The target is a DUF3768 domain-containing protein from Rhodobacterales: MSGTQWRTAAETTAMIRDLNDAFRKDLRGGKLLLSSGIIAKLGNETAALLRAISDFDHFSADDDPYGEHDFGCTSWQGDPIFWKIDYLDADTVLGYPDPADPDQTVRVLTVMMAWEY

The binder is an antibody Fv of heavy chain (HC) and light chain (LC), and it starts as: VH: QVQLVQSGAEVKKPGASVKVSCRASGYYFELYLYSWVRQAPGQGLEWMGWISLLLDRTDYSQKLQGRVTMTTDTSTNTVYMELRTLQSDDTAVYYCARQRGWFLIIPGGEDTDVWGQGTTVTVSS VL: DVVMTQSPLSLPVTLGQPASISCRSSQSLVFVNGENDLNWFQQGPGQSPRRLIYKASNRDSGVPDRFSGSGSGTDFTLKISRVEAEDVGVYYCMQDKYEPYTFGGGTKVEIK

The predicted pose of the binder on its target:
């Protein structure tokens, strides 16, 4: 369709959300950053925490006001854990990557203790 | 310091299987990616595959697909590589290596790979 | 499979002199942020391999600064600014962008 060059804001948000959800589940094409607090606390339990984050579905308006699924809070053994997804420019040119375009964007999932935020 | 200690040399007949162990010392066994690389006598290095507990994923060289299995035992911090249906051209030194995978960022940590001492597997009739 | 071609295959060097090893890949190794998924390994006689360089130009911890890596895309170079006796061994480039990961054929460095 040569005339379909536009996306609505809602369509762009849905594309970003779908990409963020997919990335959170398998980390394909991106990176995982573990904070020093996570490493110190979890050690050999980190894989289990990542699985819990992969399955996370408790998005709320307070934590996810734009519906992009790029931030969440969960609890691990009574301690609050934050995770977030950030976007890096895939070609290292100083630019502003389009989060809806996986060819421009490398996703980084950061997992941290809430007090490290 | 982290060390990777591999099981001892093995002599096998064609058609048999071999299972090589690689025990990691230290903490954070589950954070790292573990690779296997082999080297036939007088030859170069050949990548066999890797296993990651963080990704819950294992990828094998296509050449070896169907004959190789990599597993872990987290209670002993040990990685295993099993190669089945051995032929004489599987004679090699088999190395395990621990690496911080391409996907993982650890603040303040050094990105140094660690290699086991190698395990000689000889396949002869 | 990505073919990694090293040259030379044998490199006799006088102690204290520079050495240069070339590696060419059959496909571009550029990844995200302009990084190149190219590694250099050293294997001394009878020893396990040791990584020297990752992402084409970053030295591993504990690797002397006489070792340097350069290049991008398909053409890469490992340089030793002043060869020492301990540098004897076989050097391999390896790409880790495309599975199966592949090594070059090796370059044997020896003191003449």
């Amino acid at each position: 369709m040569s005339g379909t060059q536009w996306r609505t804001a809602a369509e762009t948000t849905a594309m970003i959300r779908d990409l963020n959800d997919a990335f959170r589940k398998d980390l394909r094409g991106g990176k995982l950053l573990l904070s020093s607090g996570i490493i110190a606390k979890l050690g050999n339990e980190t894989a289990a925490l990542l699985r819990a984050i992969s399955d996370f579905d408790h998005f709320s308006a307070d934590d996810d006001p734009y519906g992009e699924h790029d931030f969440g809070c969960t609890s691990w053994q009574g301690d609050p854990i934050f995770w977030k997804i950030d976007y890096l420019d895939a070609d290292t040119v100083l630019g502003y990557p389009d989060p809806a375009d996986p060819d421009q964007t490398v996703r980084v999932l950061t997992v941290m203790m809430a007090w490290e935020y | 310091q982290v060390q990777l200690v591999q099981s001892g040399a093995e002599v096998k007949k064609p058609g048999a299987s071999v299972k090589v162990s690689c025990r990691a010392s230290g903490y954070y066994f589950e954070l790292y990616l573990y690779s296997w690389v082999r080297q036939a006598p007088g030859q170069g290095l050949e990548w066999m595959g890797w296993i990651s507990l963080l990704l819950d994923r294992t990828d094998y060289s296509q050449k070896l697909q169907g004959r190789v299995t990599m597993t872990t035992d987290t209670s002993t911090n040990t990685v295993y590589m099993e190669l089945r249906t051995l032929q004489s051209d599987d004679t090699a030194v088999y190395y395990c290596a621990r690496q911080r995978g391409w996907f993982l960022i650890i603040p303040g940590g050094e990105d140094t790979d660690v290699w086991g001492q190698g395990t000689t597997v000889t396949v002869s009739s | 499979d990505v073919v990694m071609t090293q040259s030379p295959l044998s490199l006799p060097v006088t102690l204290g002199q520079p050495a240069s090893i070339s590696c060419r890949s059959s496909q571009s190794l550029v990844f995200v942020n302009g990084e190149n998924d190219l590694n250099w390994f050293q294997q001394g006689p009878g020893q396990s391999p040791r990584r020297l360089i990752y992402k084409a130009s970053n030295r591993d911890s504990g690797v002397p600064d006489r070792f340097s890596g350069s290049g991008s895309g398909t053409d890469f170079t490992l340089k030793i600014s002043r060869v020492e006796a301990e540098d004897v061994g076989v050097y391999y480039c390896m790409q880790d962008k495309y599975e199966p990961y592949t090594f070059g054929g090796g370059t044997k460095v020896e003191i003449k």

Every structure here, and every change in binding, is computed rather than measured. Residues are numbered sequentially along each chain, and the starting design is the first reference.

Would you expect HC Y28A (CDR-H1) with LC V32I/N33D (CDR-L1) to loosen this binder's hold on the target?

Result: No, the hold is predicted to stay about the same, and the reference is kept. HC Y28 packs against target I39 and G43, while the small A28 only grazes target N44. LC V32 rests on target V106; I32 keeps that contact and adds target D103. LC N33 has only slight contact with target L88, D89 and A90, whereas D33 forms a salt bridge with target K31. The light-chain gains may offset the lost tyrosine contact.

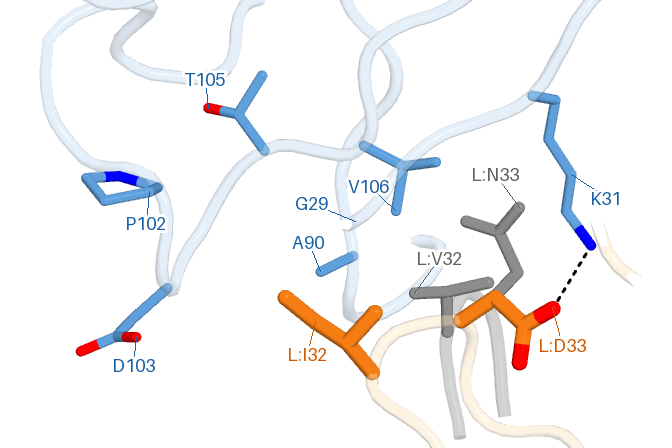
LC V32I/N33D, with the old side chains gray, the new ones orange and target residues, including K31, D103 and V106, blue. Dashes in these pictures mark polar contacts in a single prediction; the text follows the consensus of the predictions, so the two can differ.

Does HC E30R/L31P/L104M, two mutations in CDR-H1 and one in CDR-H3, bring about stronger binding than the reference?

Result: No, binding is predicted to weaken greatly, so the reference stays. In the reference, HC E30 packs on target N44, HC L31 on target T46, and HC L104 on target L32 and L34. The variant's model does not place the new side chains reliably, so their contacts cannot be compared. Nor can the loss be assigned to any one of the three mutations.

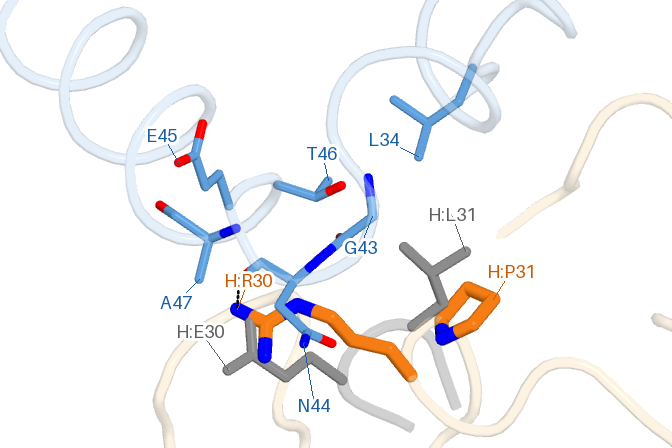
HC E30R/L31P beside target residues including N44, T46 and A47.

Evaluate how HC L55W/I105L, in CDR-H2 and CDR-H3, affects this binder compared with the reference.

Result: It probably underperforms the reference by a wide margin, and neither mutation is kept. HC L55 packs on target L27. HC I105 packs on target K31 and L33, and its backbone hydrogen-bonds with the backbone of target L32 and L34. Again the new side chains have no trustworthy placement. Tryptophan is much bulkier than leucine and may crowd target L27, but the pair is not separated.

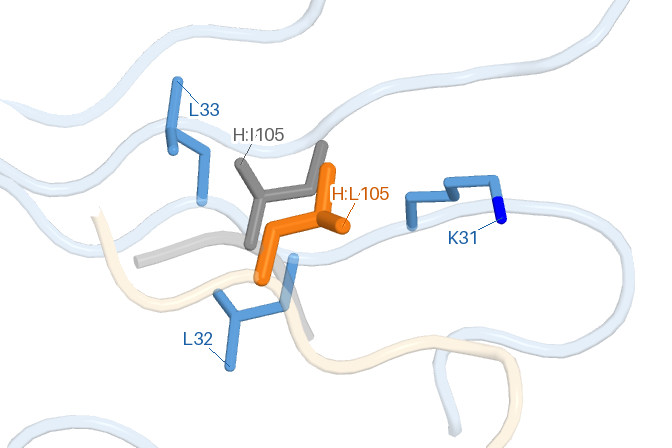
HC I105L beside target K31, L32 and L33.

Would you be able to tell whether HC P107D (CDR-H3) with LC N33E (CDR-L1) damages the interface between this binder and the target?

Result: No, it likely benefits binding, and the variant becomes the reference with both mutations. HC P107 packs on target L34. D107 instead pairs backbone to backbone with target L34 and packs on target S35, where a polar side chain may be at home. LC E33 makes no lasting target contact, though neighboring LC F31 now packs on target V106. The two mutations share the credit.

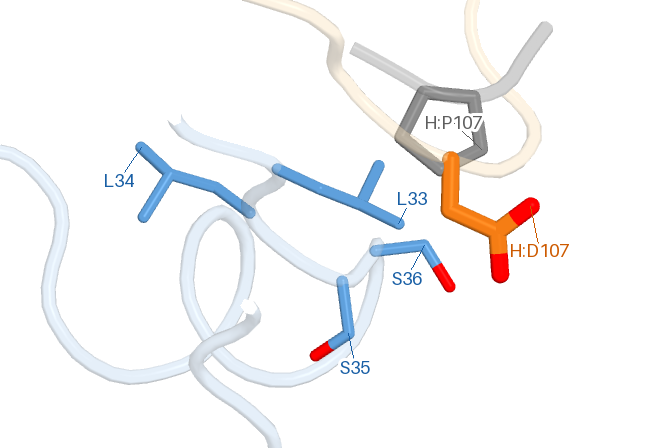
HC P107D beside target L33, L34, S35 and S36.

Would you expect HC Q99M/D107P, both in CDR-H3, to loosen this binder's hold on the target?

Result: Yes, it is predicted to loosen, and the reference keeps D107. Neither HC Q99 nor M99 touches the target steadily. Returning proline to HC 107 gives up the backbone bond with target L34 and the packing on target S35, in exchange for packing on target L33. The lost hydrogen bond is a possible cost, but Q99M changes at the same time, so its share is open.

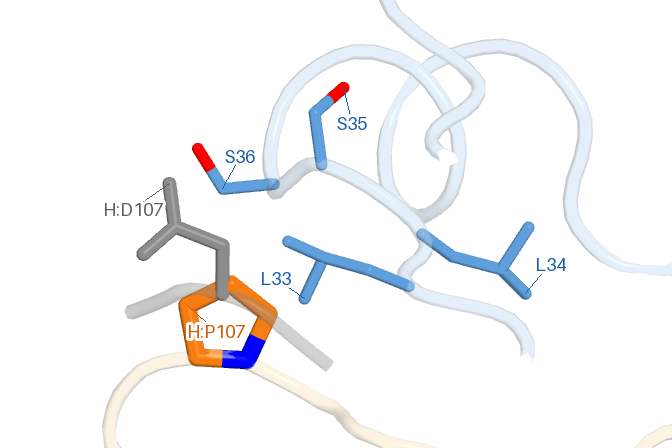
HC D107P beside target L33, L34, S35 and S36.

Does HC L55Y (CDR-H2) with LC F31Y (CDR-L1) bring about stronger binding than the reference?

Result: No, much weaker binding is predicted, and the reference stands. HC L55 packs on target L27, and LC F31 packs on target K31 and V106. Tyrosine is phenylalanine plus a polar hydroxyl, which may suit the greasy side chain of target V106 less well. That remains a guess, because the model places neither new side chain dependably and the mutations are not tested apart.

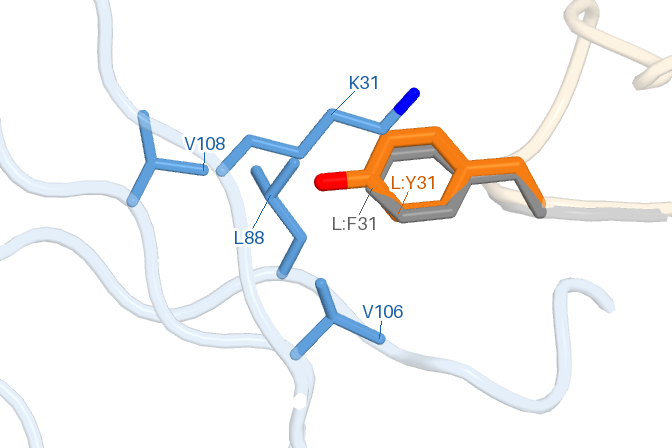
LC F31Y, laid onto the earlier design's pose, beside target K31, L88, V106 and V108.

Evaluate how HC L31I/G101P/D113A, one mutation in CDR-H1 and two in CDR-H3, affects this binder compared with the reference.

Result: It probably underperforms the reference, which is retained. HC I31 packs on target T46 just as L31 does. HC positions 101 and 113 have no steady target contact before or after. The side chain of HC E30 even gains a hydrogen bond to the backbone of target A47. The contacts therefore do not explain the weaker prediction.

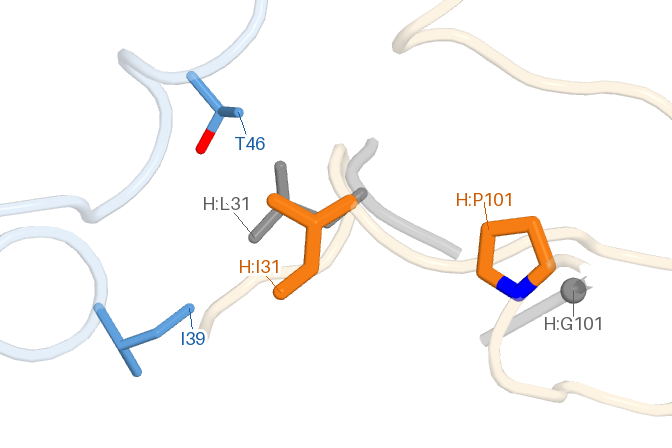
HC L31I/G101P beside target I39 and T46.

Would you be able to tell whether HC L31I/I105E/G109F, in CDR-H1 and CDR-H3, damages the interface between this binder and the target?

Result: No, it likely benefits binding, and all three mutations enter the reference. HC I31 now packs on target I39 and G43 as well as T46. HC E105 trades isoleucine's packing on target K31 and L33 for a salt bridge with target K31, keeping the backbone bonds with target L32 and L34. HC F109 packs on target S36, where G109 has no steady contact. Opposite charges at HC 105 and added surface at HC 109 may both help.

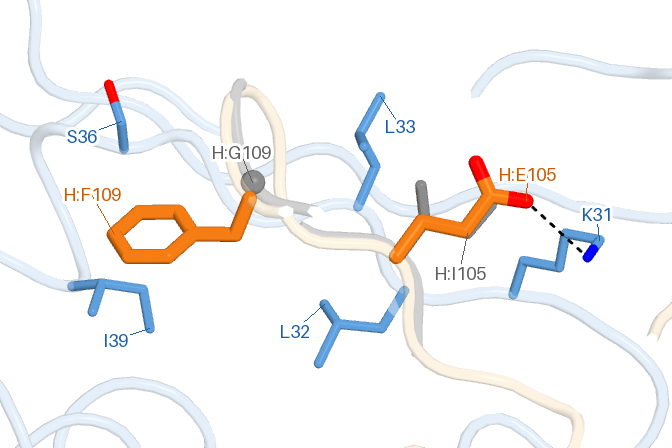
HC I105E/G109F beside target K31, L32, L33, S36 and I39.

Would you expect HC R100L/D107P (CDR-H3) with LC D37L (CDR-L1) to loosen this binder's hold on the target?

Result: No, it is predicted to tighten, and this variant is the new reference. HC L100 and LC L37, like the residues they replace, lack steady target contacts. HC P107 again swaps its bond with target L34 and packing on target S35 for packing on target L33. Elsewhere, HC R57 gains packing on target R28 and LC E33 on target L88, while HC I31 loses target G43. Because D107P also occurs in a weaker variant, its effect seems to depend on the accompanying mutations.

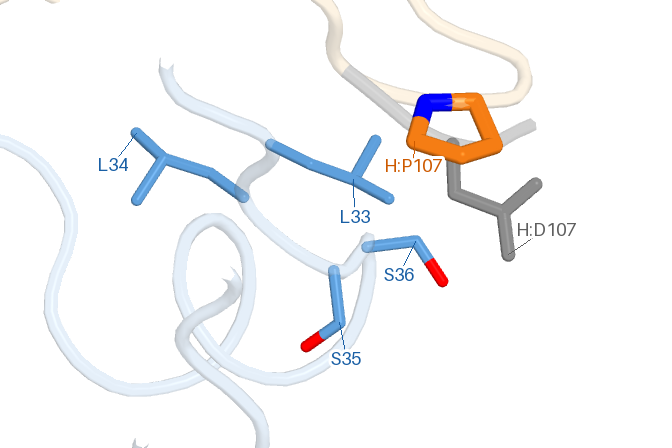
HC D107P, in the variant with HC R100L and LC D37L, beside target L33, L34, S35 and S36.

Does HC Y28S/W102G, in CDR-H1 and CDR-H3, bring about stronger binding than the reference?

Result: No; binding is predicted to match the reference closely, and the reference does not change. HC Y28 packs on target I39 and G43, while S28 only brushes target N44. HC W102 lightly touches target G30 and K31; G102 has no steady contact. The backbone hydrogen bond from HC F29 to target N44 and the packing of HC L55 on target L27 also disappear. As with Y28A, losing the tyrosine ring appears to cost little.

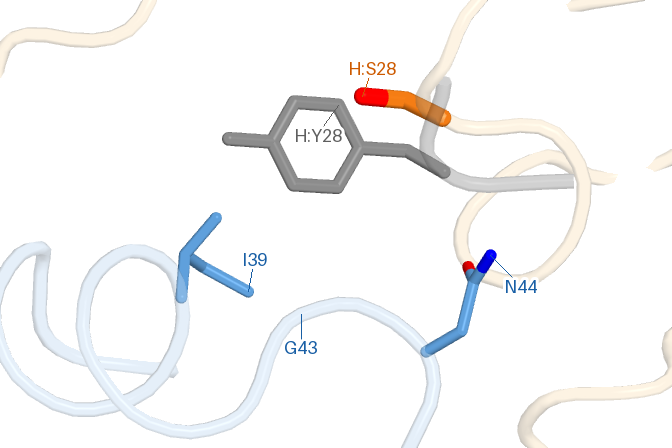
HC Y28S beside target I39, G43 and N44.

Evaluate how LC D96N/Y101F, both in CDR-L3, affects this binder compared with the reference.

Result: It probably outperforms the reference, and both mutations are carried forward. None of the four side chains, old or new, has a steady target contact, and LC F31 loses its packing on target V106. The contacts do not account for the gain. D96N removes a negative charge and Y101F a hydroxyl, so an indirect effect within the binder is possible.

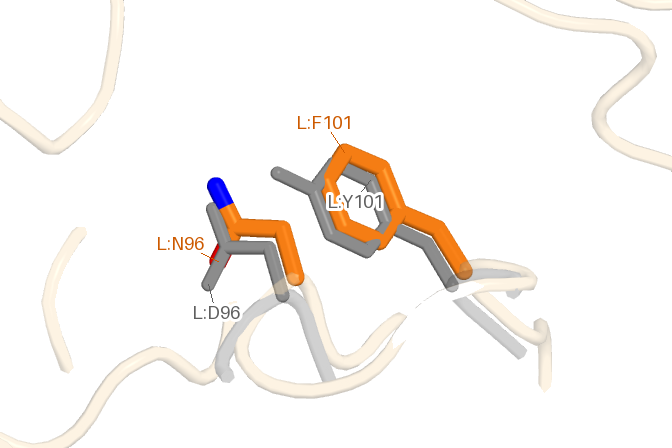
LC D96N/Y101F, with no target residue close enough to be drawn.

Would you be able to tell whether HC L54F (CDR-H2) with LC E35D (CDR-L1) damages the interface between this binder and the target?

Result: Yes, binding likely suffers, and the reference is unchanged. HC L54 packs on target L32, T46, A47 and L50; the bulkier F54 loses T46 and may fit less well. LC D35 preserves E35's salt bridge with target K31. HC Y28 gains a backbone hydrogen bond to target N44, HC E30 exchanges packing on N44 for a salt bridge with target R51, and HC I31 packs on target T46. These gains do not rescue the prediction.

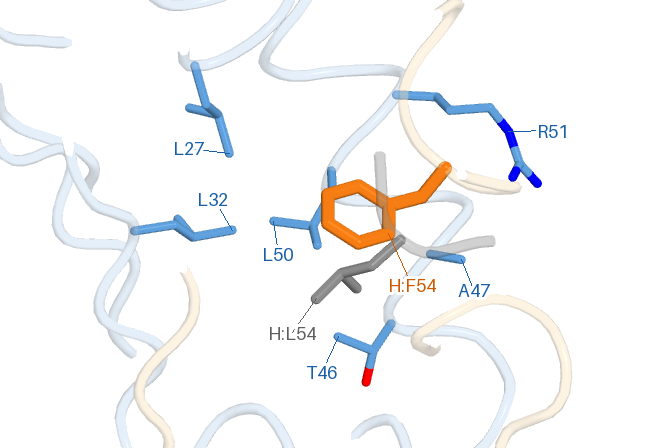
HC L54F beside target L27, L32, T46, A47, L50 and R51.

Would you expect HC E105T (CDR-H3) with LC P100S (CDR-L3) to loosen this binder's hold on the target?

Result: No, a tighter hold is predicted, and both mutations join the reference. HC T105 gives up E105's salt bridge with target K31 but keeps the backbone bonds with target L32 and L34. LC 100 has no steady contact either way. The HC E30 side chain gains a hydrogen bond to the backbone of target A47, HC F103 packs on target L32, and LC E99 forms a salt bridge with target R28; HC I106 loses target L34. Since LC E35 still pairs with target K31, the acid at HC 105 may be dispensable.

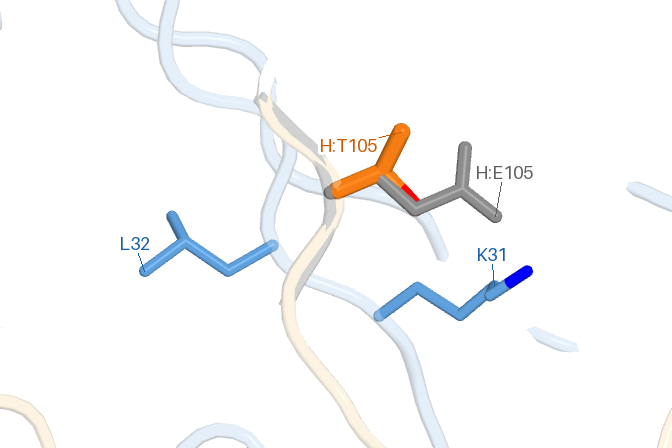
HC E105T beside target K31 and L32.

Does HC L104W (CDR-H3) with LC E99Y (CDR-L3) bring about stronger binding than the reference?

Result: No, binding is predicted to weaken greatly, so neither mutation is kept. HC L104 packs on target L32 and L34, and LC E99 holds a salt bridge with target R28. Tryptophan may be too large for the first site, and tyrosine lacks the negative charge used at the second. The new side chains are not placed reliably, so the two effects stay entangled.

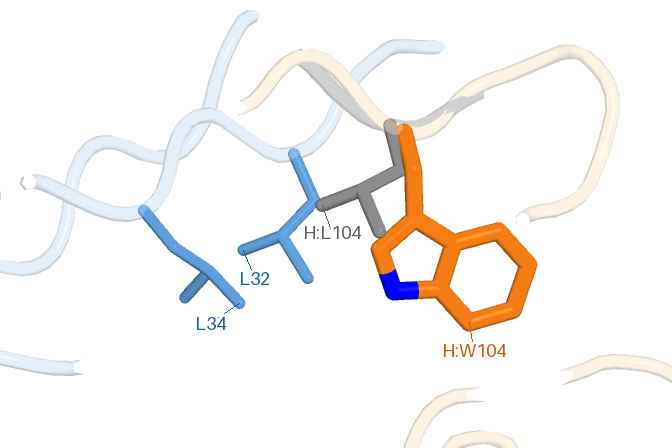
HC L104W beside target L32 and L34.

Evaluate how HC L104M/F109H, both in CDR-H3, affects this binder compared with the reference.

Result: It probably falls far short of the reference, which remains. HC M104 keeps target L32 but loses L34, and H109 loses F109's packing on target I39, perhaps because histidine is more polar. The HC E30 bond to target A47, HC P107's packing on target L33 and LC V32's on target K31 go too. New packing by HC T105 on target L33, HC I106 on L34 and LC F31 on V106 does not compensate.

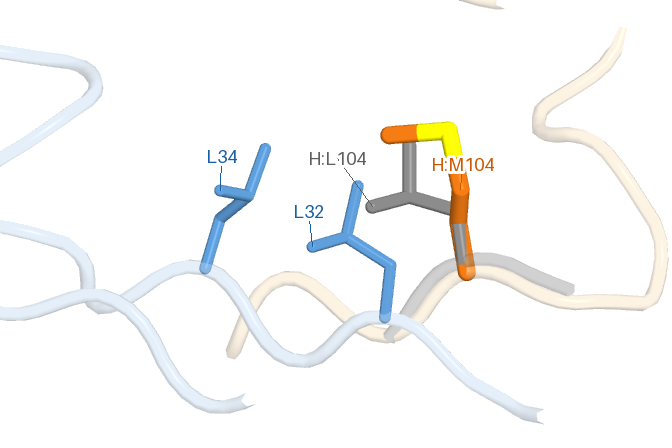
HC L104M beside target L32 and L34.

Would you be able to tell whether HC D56M/F103L/F109Y, in CDR-H2 and CDR-H3, damages the interface between this binder and the target?

Result: Yes, binding likely suffers heavily, and the reference holds. HC D56 just grazes target R51, while M56 packs on it without a negative charge. HC L103 packs on target K31 and L32 and keeps F103's backbone bond with L32. HC Y109, more polar than phenylalanine, loses target I39. The HC E30 bond to target A47 vanishes, while LC F31 gains target V106. The blame cannot be divided among the three.

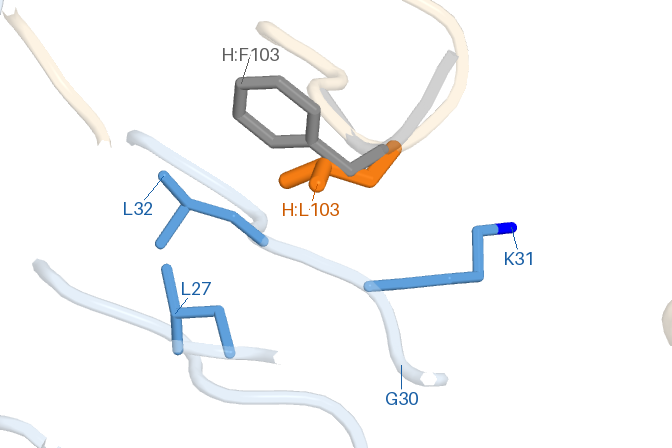
HC F103L beside target L27, G30, K31 and L32.

The best design overall is therefore the reference formed by HC E105T/LC P100S. Relative to the start it carries HC L31I/R100L/I105T/G109F and LC N33E/D37L/D96N/P100S/Y101F, and its predicted binding is far stronger: VH: QVQLVQSGAEVKKPGASVKVSCRASGYYFEIYLYSWVRQAPGQGLEWMGWISLLLDRTDYSQKLQGRVTMTTDTSTNTVYMELRTLQSDDTAVYYCARQLGWFLTIPGFEDTDVWGQGTTVTVSS VL: DVVMTQSPLSLPVTLGQPASISCRSSQSLVFVEGENLLNWFQQGPGQSPRRLIYKASNRDSGVPDRFSGSGSGTDFTLKISRVEAEDVGVYYCMQNKYESFTFGGGTKVEIK

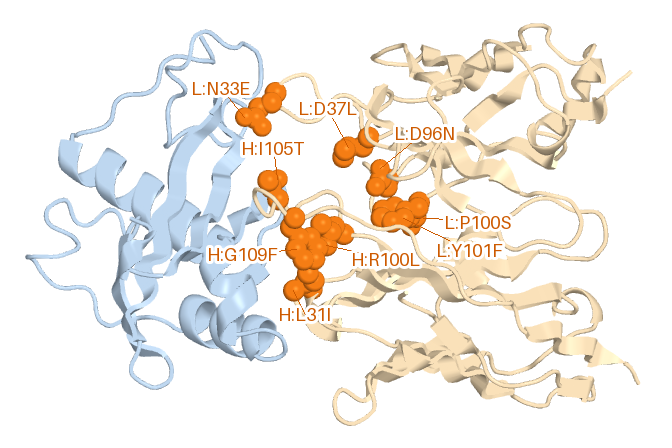
The whole final complex, target pale blue and binder pale orange, with side chains that differ from the start as orange spheres.

What does this target want from a binder? The predictions favor a greasy center flanked by charge. HC L104, against target L32 and L34, is best left as leucine: every variant with methionine or tryptophan there fares far worse, though always alongside other mutations. HC L55, near target L27, shows the same pattern with tryptophan and tyrosine, and HC L54 looks better as leucine than phenylalanine. At HC 109, phenylalanine accompanies a gain, while histidine and tyrosine accompany large losses.

HC 105 pairs by backbone with target L32 and L34, and accepts glutamate or threonine in improved variants. HC 28 tolerates alanine or serine. HC 107 remains unsettled, since proline appears in both stronger and weaker variants, as does isoleucine at HC 31.

Target K31 and R28 are basic, so acids facing them make sense: LC E33 and E35 for K31, LC E99 for R28. Avoid giving up that charge at LC 99 without good reason, or adding bulk or polarity where leucine or phenylalanine already packs well. These are leanings from combined mutations, not isolated proofs.